# Substitutions in a minibinder against a bacterial DUF3662 domain-containing protein

The target is a bacterial DUF3662 domain-containing protein.

Target sequence: MDMVRNLERRLERLVEGLAGKVFRGPLHPVELGSRLVREADLALRAGPGGPVAPNVYVIHVHPSELGDGLLPEGLSRELAAYLEATAVERGWRLEGPAVVHMELDQATAVGSVRCRADVTSGLLPAWGLLSSASGDEVLRHNRVLIGRGTDNDIVLDDPRVSRSHALIWRQDGETWVADEGSANGTTVDGQPIEAPTAIGVGSVVAFGSMAFTFREA

Starting binder sequence: MSPRELARRIFELFRRADLEGVPEIRRLLDELEAQSPGSQEIRVAYGILYLLFSKMRAALRRGDPGEIRNFARSLGRMERRVMRLLEGF

Folding the sequences together gives this model.
Amino acid sequence: MDMVRNLERRLERLVEGLAGKVFRGPLHPVELGSRLVREADLALRAGPGGPVAPNVYVIHVHPSELGDGLLPEGLSRELAAYLEATAVERGWRLEGPAVVHMELDQATAVGSVRCRADVTSGLLPAWGLLSSASGDEVLRHNRVLIGRGTDNDIVLDDPRVSRSHALIWRQDGETWVADEGSANGTTVDGQPIEAPTAIGVGSVVAFGSMAFTFREA
Amino acid sequence: MSPRELARRIFELFRRADLEGVPEIRRLLDELEAQSPGSQEIRVAYGILYLLFSKMRAALRRGDPGEIRNFARSLGRMERRVMRLLEGF
Repeated sequence: MDMVRNLERRLERLVEGLAGKVFRGPLHPVELGSRLVREADLALRAGPGGPVAPNVYVIHVHPSELGDGLLPEGLSRELAAYLEATAVERGWRLEGPAVVHMELDQATAVGSVRCRADVTSGLLPAWGLLSSASGDEVLRHNRVLIGRGTDNDIVLDDPRVSRSHALIWRQDGETWVADEGSANGTTVDGQPIEAPTAIGVGSVVAFGSMAFTFREA
Repeated sequence: MSPRELARRIFELFRRADLEGVPEIRRLLDELEAQSPGSQEIRVAYGILYLLFSKMRAALRRGDPGEIRNFARSLGRMERRVMRLLEGF
């Protein structure tokens, strides 16, 4: 289960610092990681497809917390990767890639971390595909809205598809599909679904009469 | 309670992974955080425990038995790390 082990590996990296070496700054990476997850959790917003978390963070620390004034190599990248792994595990939607910026701020008390968070749209890497005879639809957001309406992530131009038809998302090591009250229903491997249903590579998901095979990206 | 005793009790509650334990875990974490100034080991232990607690609460909120079991089963590595950090306390 790569998704479950991915979050565990990311936590392990934060605890051990960079590449298993002792972290040399006054602030340990796991202190920053826990603060960022707390900020994300407190800032969750309801969205049309479920919870949306911030993807851009600015961390303010006192200049003395960074040792000799240099940020550890790759720290911001590891924190961003941890936030993305957390979002997948928790089933949070990110509107763009996670980004962590660190700023020196003498107004921040020594020994504390101030954090601001924001939502910024951006291109996410593909994690899955919905394949049909007419081509592929790409799954990029961790929570993907599907329907005929132009406000969906995947827009299906078919009158038998409802404007807000279905949701596909990742959570807890599984990929899920749910029908969002569509007129013609959603099926998985030919069976109508009444509740969130797990799917895997090779599952056939139909929105009304439009059928797709789920594949990895 | 010492930081080590706090952490040991928190892991006992994590293994139960139920709603009844949530307020006690929060109290124990608050006490551990209160002892964390001046010790990076305690701050790091707190950070790990906070992240685990956040995961447990999310699992409980959703109520999926598989997610809850996965949480309880995945603790051993992090428990060893936290107890090592706190071995002098």

All structures and binding outcomes described here come from computation, and none has been measured.

1. The first variant carries G47Y in the binder's third helix, where G47 only grazes target V30 and S34. The result is a large predicted loss of affinity relative to the starting design, which remains the current lead. No reliable binding pose emerges. Glycine has only a hydrogen for a side chain, so it probably lets the helix lie close against the target, in a space too tight for a tyrosine ring.

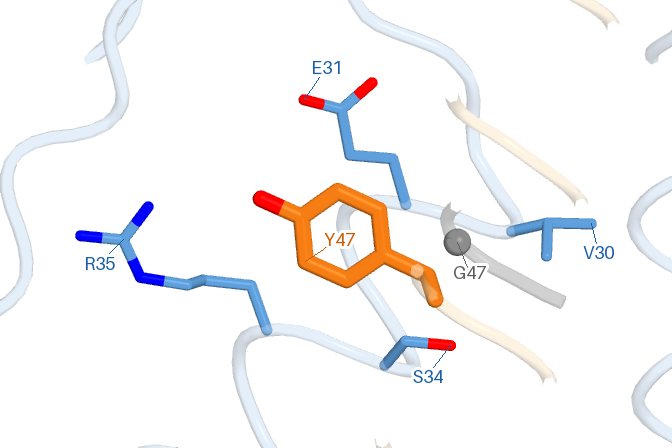
G47Y beside target V30, E31, S34 and R35, with the old side chain in gray, the new one in orange and target residues in blue. Throughout, dashed lines are the polar contacts of just the one model drawn; some don't hold up in repeat predictions, and the text doesn't count them.

2. The substitution L51E lies one turn farther along helix 3, where binder L51 rests against target L11, S34, V37 and Y82. It is expected to reduce affinity greatly, and the variant cannot be placed on the target with confidence. The leucine's surroundings are largely nonpolar. Burying a carboxylate there would mean stripping away its water, a cost that probably outweighs anything it gains.

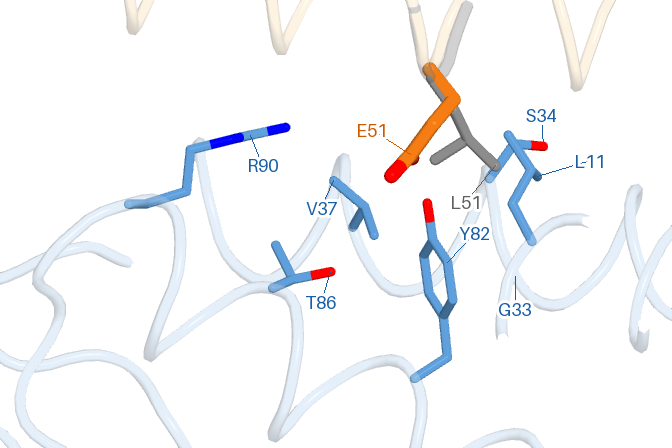
L51E, with the variant laid onto the earlier design's pose, among target L11, G33, S34, V37, Y82, T86 and R90.

3. This variant combines G47Y with M78L. Binder G47 lightly touches target V30 and S34, while binder M78, in helix 4, lies against target L11, E12 and V15. Together the substitutions give a large predicted loss, with no dependable pose. Since G47Y does the same alone, the result says little about leucine at position 78.

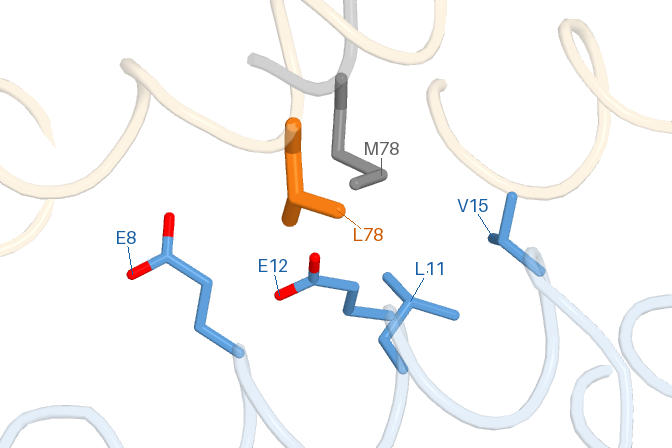
M78L with target E8, L11, E12 and V15.

4. Here G47Y is paired with Q35R. Binder Q35, in helix 2, has no lasting contact with the target, and binder G47 sits just within reach of target V30 and S34. Predicted affinity falls steeply, and the starting design stays the current lead. Once more the binder finds no convincing pose. A new charge away from the contact surface would be unlikely to relieve crowding at position 47.

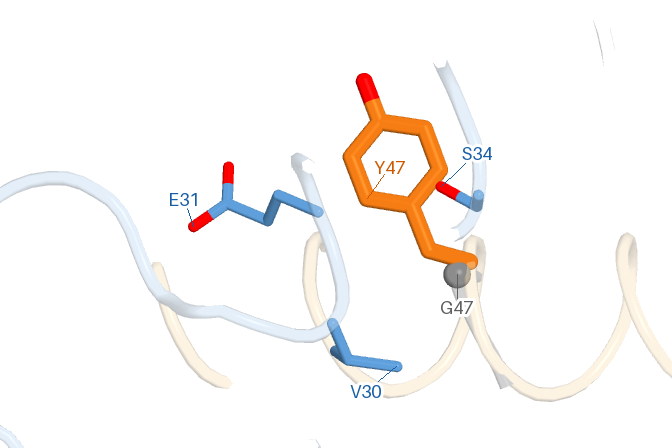
G47Y, with the variant laid onto the earlier design's pose, near target V30, E31 and S34.

5. In helix 3, S54M replaces a serine that forms a hydrogen bond with target R90. The substitution is expected to reduce affinity and is not kept. Methionine still lies against target R90, but the hydrogen bond is gone. A small hydroxyl group seems to suit this charged neighbor better than a longer, nonpolar side chain does.

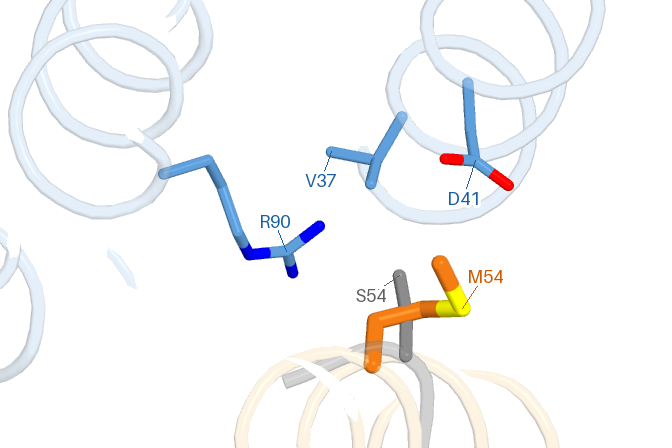
S54M with target V37, D41 and R90.

6. M78L is now made alone, replacing the methionine that contacts target L11, E12 and V15. It brings a large predicted gain, and this variant becomes the current lead. The binder shifts on the target, and its L78 settles against target V4, L7 and E8. Binder L51 gains contact with target L7, binder L52 meets target V4, and binder R43 forms a hydrogen bond to the backbone of target P26. In exchange, binder I48, Y50 and L51 lose their contacts with target V15, S34 and Y82, respectively. The shorter, branched leucine probably favors a fit against the nonpolar residues near the target's N terminus. In variant 3, G47Y evidently masks this benefit.

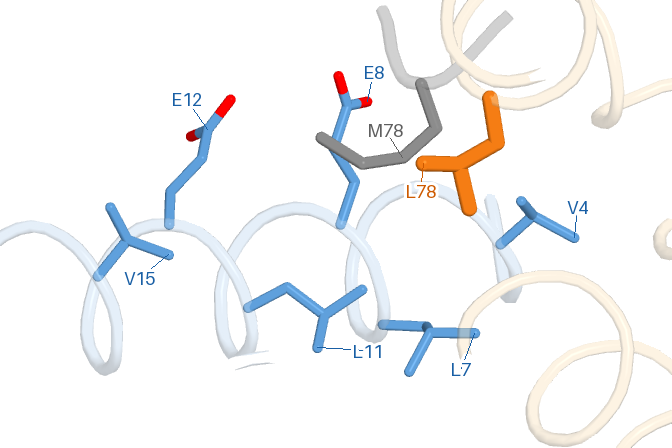
M78L with target V4, L7, E8, L11, E12 and V15.

7. L51E is applied to the current lead, in which binder L51 touches target L7, L11, S34 and V37. The predicted loss is large. The glutamate retains contact with target L7 and V37, forms salt bridges with target R10 and R90, and accepts hydrogen bonds from target S34 and Y82. Elsewhere, however, binder K55 comes close to the similarly charged target R90, and binder S54, R62 and N70 lose contacts with target D41, Q171 and M3, respectively. The new polar bonds apparently cannot repay the cost of burying a charge and disturbing its neighbors. Leucine is favored in both backgrounds.

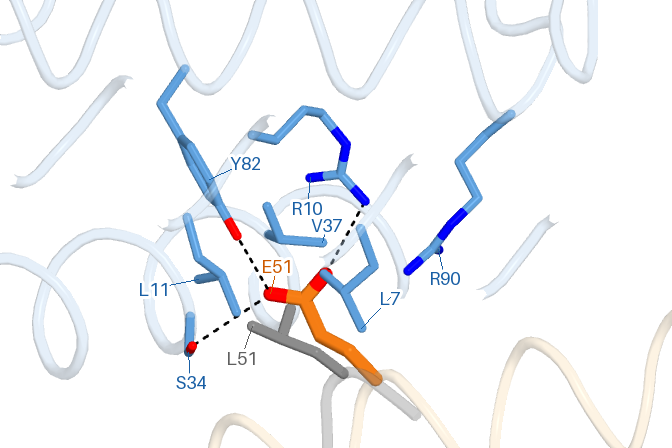
L51E with target L7, R10, L11, S34, V37, Y82 and R90.

8. The substitution R43I changes a helix 3 arginine that lies along target E31, forms a salt bridge with it and donates a hydrogen bond to the backbone of target P26. Affinity is expected to drop sharply, and no trustworthy pose is found. Isoleucine has neither the charge nor the reach for those polar interactions, which suggests that they help anchor this end of the helix.

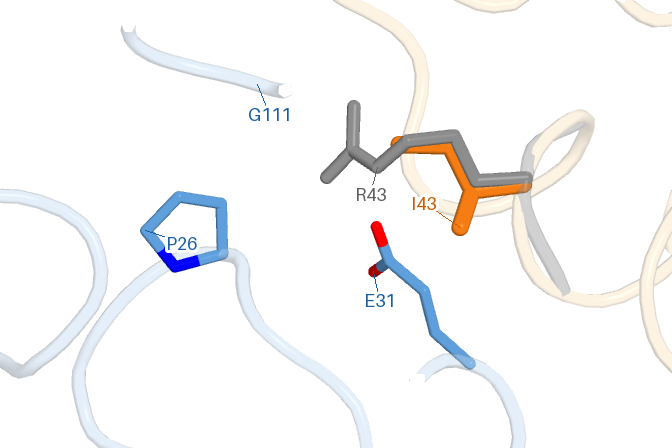
R43I, with the variant laid onto the earlier design's pose, near target P26, E31 and G111.

9. Two helix 3 substitutions, V44N and S54H, come together. Binder V44 sits against target H28 and V30, and binder S54 in the current lead forms hydrogen bonds with target D41 and R90. The pair produces a large predicted loss and leaves the binder without a reliable pose. Asparagine puts a polar amide at a packing site, while histidine may be too bulky for the serine's place. Either could be responsible, and this variant cannot separate them.

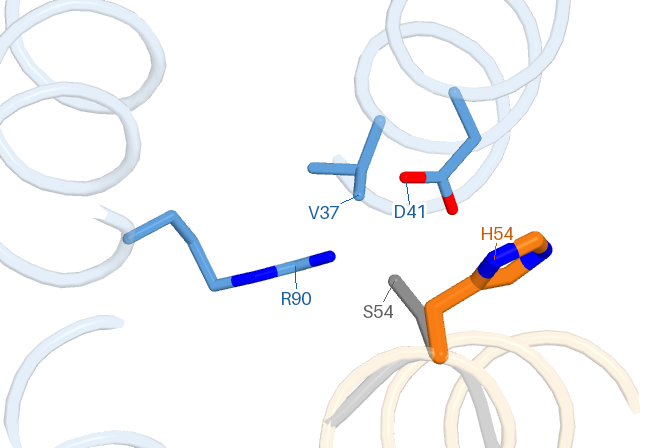
S54H, with the variant laid onto the earlier design's pose, near target V37, D41 and R90.

10. The next variant carries E33D and R81K, both of which preserve charge. Binder E33, in helix 2, forms a salt bridge with target R38, and binder R81, in helix 4, just brushes target E8. The combination is expected to enhance affinity, so both substitutions join M78L in the current lead. Binder D33 now pairs with target R35, and binder K81 makes no persistent contact. Binder Q40 gains a hydrogen bond to the backbone of target L27. Binder R43 trades its bond to the target P26 backbone for a salt bridge with target E65, and binder Y46 trades a hydrogen bond with target R38 for packing against target R35. The shorter acid may help this polar network rearrange, but neither substitution is tested alone, so the gain belongs to the pair.

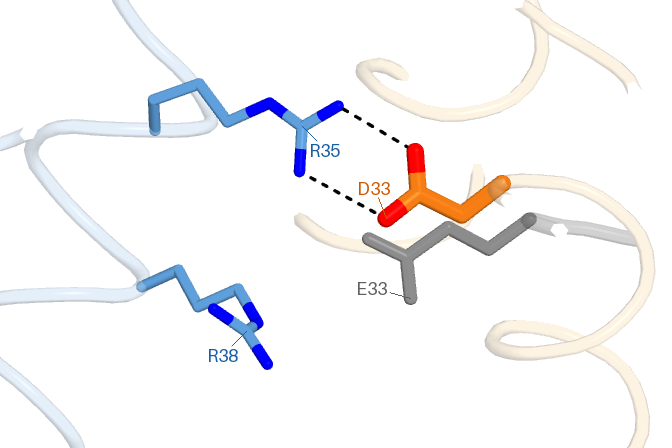
E33D with target R35 and R38.

11. In helix 4, S74R replaces a serine that forms a hydrogen bond with target D2 and nestles against target V4. A large predicted loss follows. The arginine makes a salt bridge with target E8 but also approaches the positive target R5. The binder moves, and its Q40 and R43 lose their bonds to target L27 and E65. Contacts of the starting design with target V15, S34 and Y82 return. The long side chain probably cannot fit beside the target's N terminus, and so pushes the binder back toward its earlier arrangement.

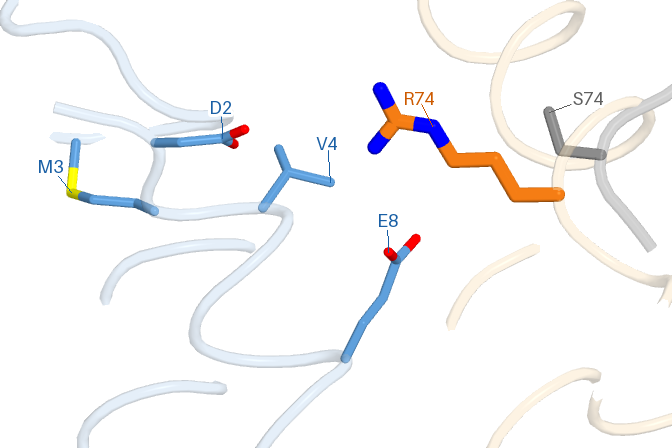
S74R with target D2, M3, V4 and E8.

12. S74K puts lysine in place of the same serine, the partner of target D2 and V4. This too is expected to reduce affinity greatly. Lysine pairs with target E8 and the pose shifts, with binder Q40 parting from target L27 and H28, and binder R43 from target E65. No close approach to target R5 appears this time, so that repulsion cannot explain both results. The likelier shared cause is the exchange of a small hydrogen-bonding residue for a long, charged one.

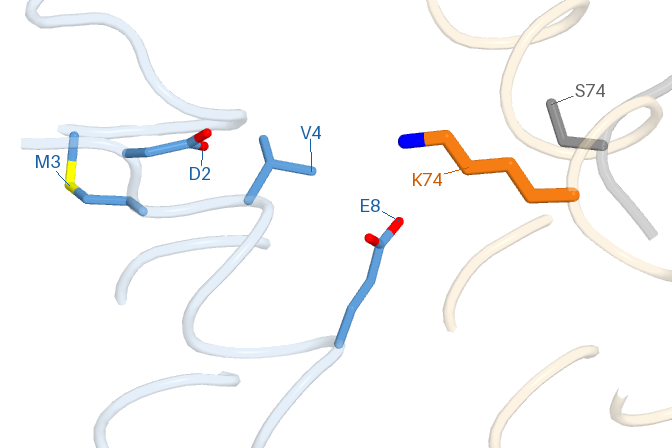
S74K with target D2, M3, V4 and E8.

13. The substitution Q40N shortens a helix 3 side chain that touches target P26 and H28 and bonds to the backbone of target L27. Predicted affinity is essentially unchanged, and the current lead keeps its glutamine. Asparagine retains only the contact with target P26. The other two interactions therefore seem to contribute little by themselves, perhaps because water readily replaces them.

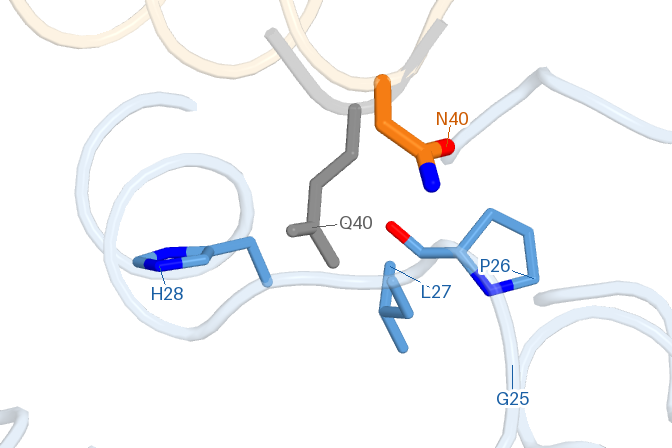
Q40N with target G25, P26, L27 and H28.

14. V44I adds one carbon to the binder valine that rests on target H28 and V30. The outcome is a predicted loss. Isoleucine touches the same two residues, but binder Q40 loses its hold on target L27 and H28, and binder Y46 swaps packing on target R35 for a hydrogen bond to target R38. The extra bulk may nudge the helix out of its best fit. Variant 13 suggests that the lost glutamine contacts alone are not the explanation.

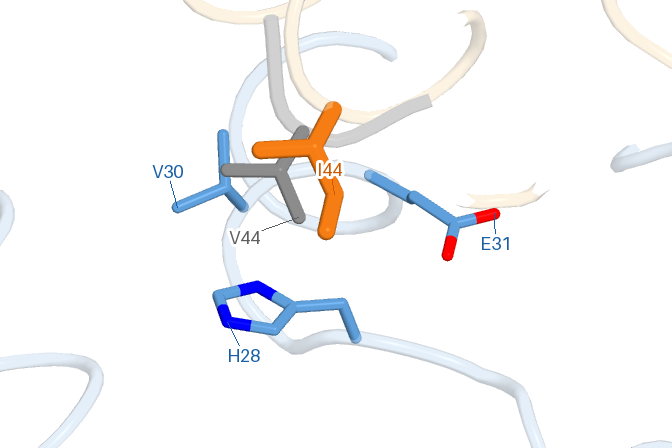
V44I with target H28, V30 and E31.

15. This variant combines R43K and R62A. Binder R43 lies against target E31 and G111 and forms salt bridges with target E31 and E65, while binder R62 touches target Q171 and pairs with target D172. The two substitutions are expected to reduce affinity. Lysine still touches target E31 but keeps only the salt bridge to target E65, and alanine makes no stable contact. Binder N70 and L78 also lose contacts with target M3 and L7, respectively. Each substitution removes a salt bridge, so both plausibly contribute, in unknown shares.

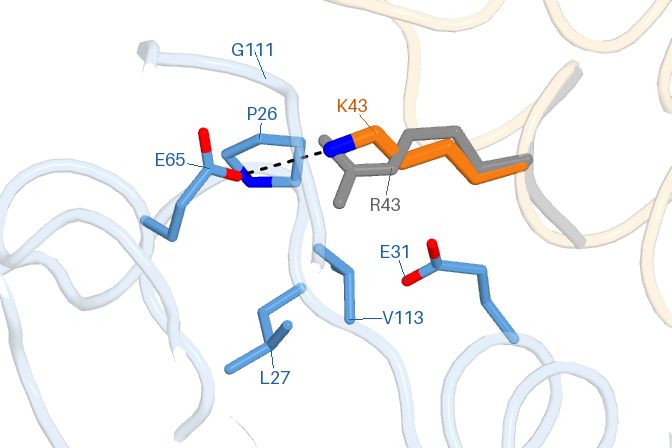
R43K with target P26, L27, E31, E65, G111 and V113.

16. Y50E changes a helix 3 tyrosine that lies across target V37 and R38 and forms a hydrogen bond with target D41. The predicted loss of affinity is large. Glutamate makes only a glancing contact with target S34 and forms no salt bridge with target R38. The pose changes, separating binder D33 from target R35 and binder Q40 from target P26 and L27. Tyrosine probably suits this site because it offers both a broad packing surface and a hydrogen bond donor, whereas glutamate offers neither and may be repelled by target D41.

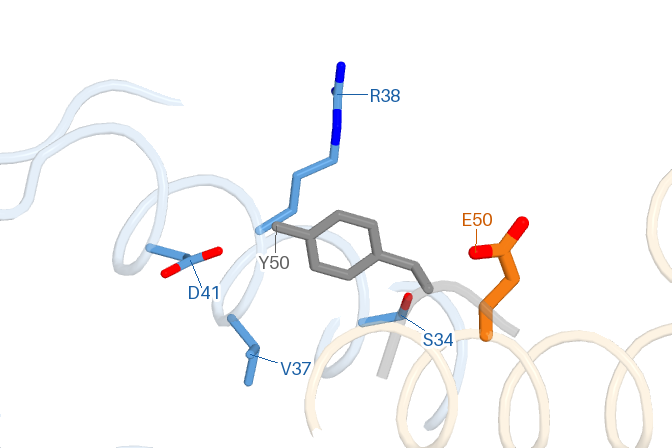
Y50E with target S34, V37, R38 and D41.

17. In helix 4, E67M replaces a glutamate that touches target M3 and sits near another negative charge, target D172. The substitution is expected to reduce affinity markedly. Methionine only skims target D172 and no longer lies against target M3. The binder shifts, regaining starting contacts with target V15 and Y82 while losing bonds to target R35 and L27. The contacts do not explain why removing an apparent repulsion costs so much, although the packing against target M3 may matter.

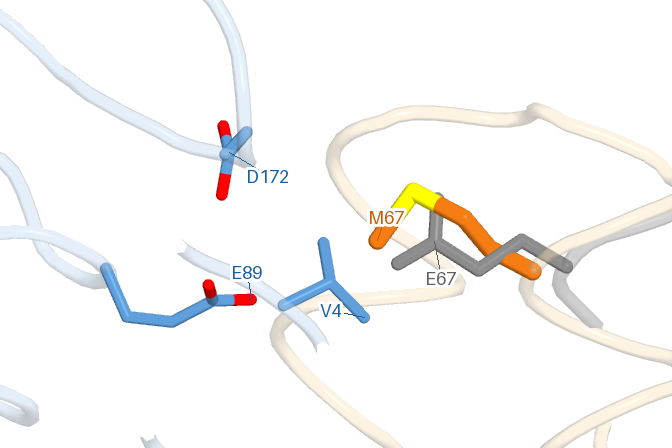
E67M, with the old binder laid onto the new pose, near target V4, E89 and D172.

18. G47P places proline at the binder glycine that, in the current lead, lightly touches target S34. It gives a large predicted loss, with no well-defined pose. Proline lacks the backbone amide hydrogen needed within a helix, and its ring takes up room. It may therefore distort helix 3 as well as crowd the close approach that tyrosine also seems to block.

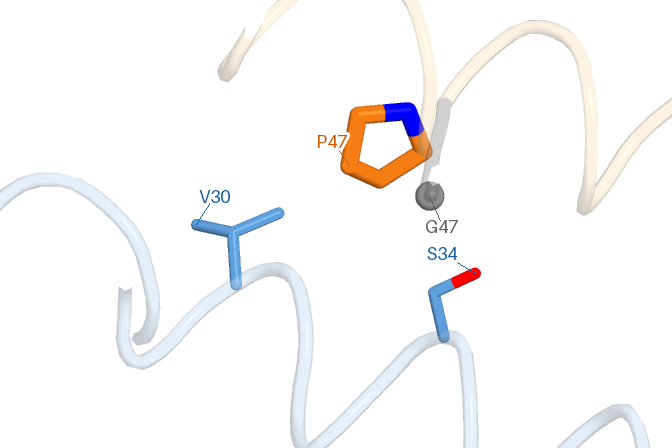
G47P with target V30 and S34.

The best design overall is variant 10, which carries E33D, M78L and R81K. It shows a large predicted gain over the starting design, and its interface is modelled with confidence.

Final binder sequence: MSPRELARRIFELFRRADLEGVPEIRRLLDELDAQSPGSQEIRVAYGILYLLFSKMRAALRRGDPGEIRNFARSLGRLERKVMRLLEGF

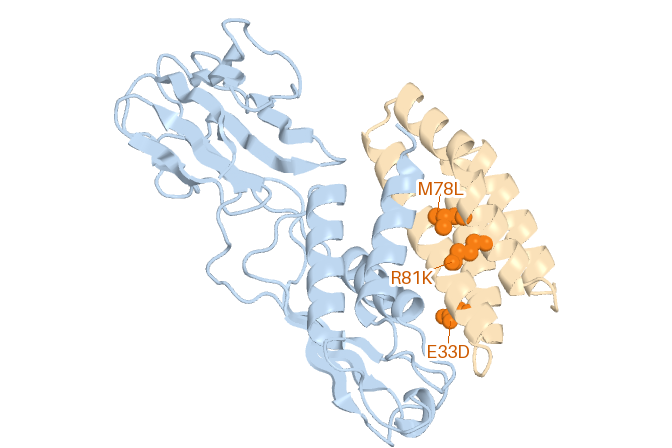
The whole final complex, with the target in pale blue, the binder in pale orange and the side chains that differ from the start as orange spheres.

For this target, the predictions favor a nonpolar core on binder helices 3 and 4. Leucine at binder position 78 is the clearest single gain, and together with binder L52 and F71 it covers the patch around target V4 and L7. Binder L51 extends the core to target L11 and V37, while binder Y50 supplies an aromatic ring and a hydrogen bond to target D41. Compact side chains are preferred where space appears limited: valine at binder position 44, glycine at 47, and hydrogen-bonding serines at 54 and 74.

Around this core, the predictions favor arginine at binder position 43, facing target E31 and E65. Salt bridges from binder D33 to target R35 and from binder R62 to target D172 also belong to the preferred design, though their support comes only from paired substitutions. Binder position 67 does better with glutamate than with methionine, and position 40 accepts glutamine or asparagine. The binder changes to avoid are acids at 50 or 51, tyrosine or proline at 47, isoleucine at 43, added bulk at 44 or 54, and long basic side chains at 74, even when they make a new salt bridge.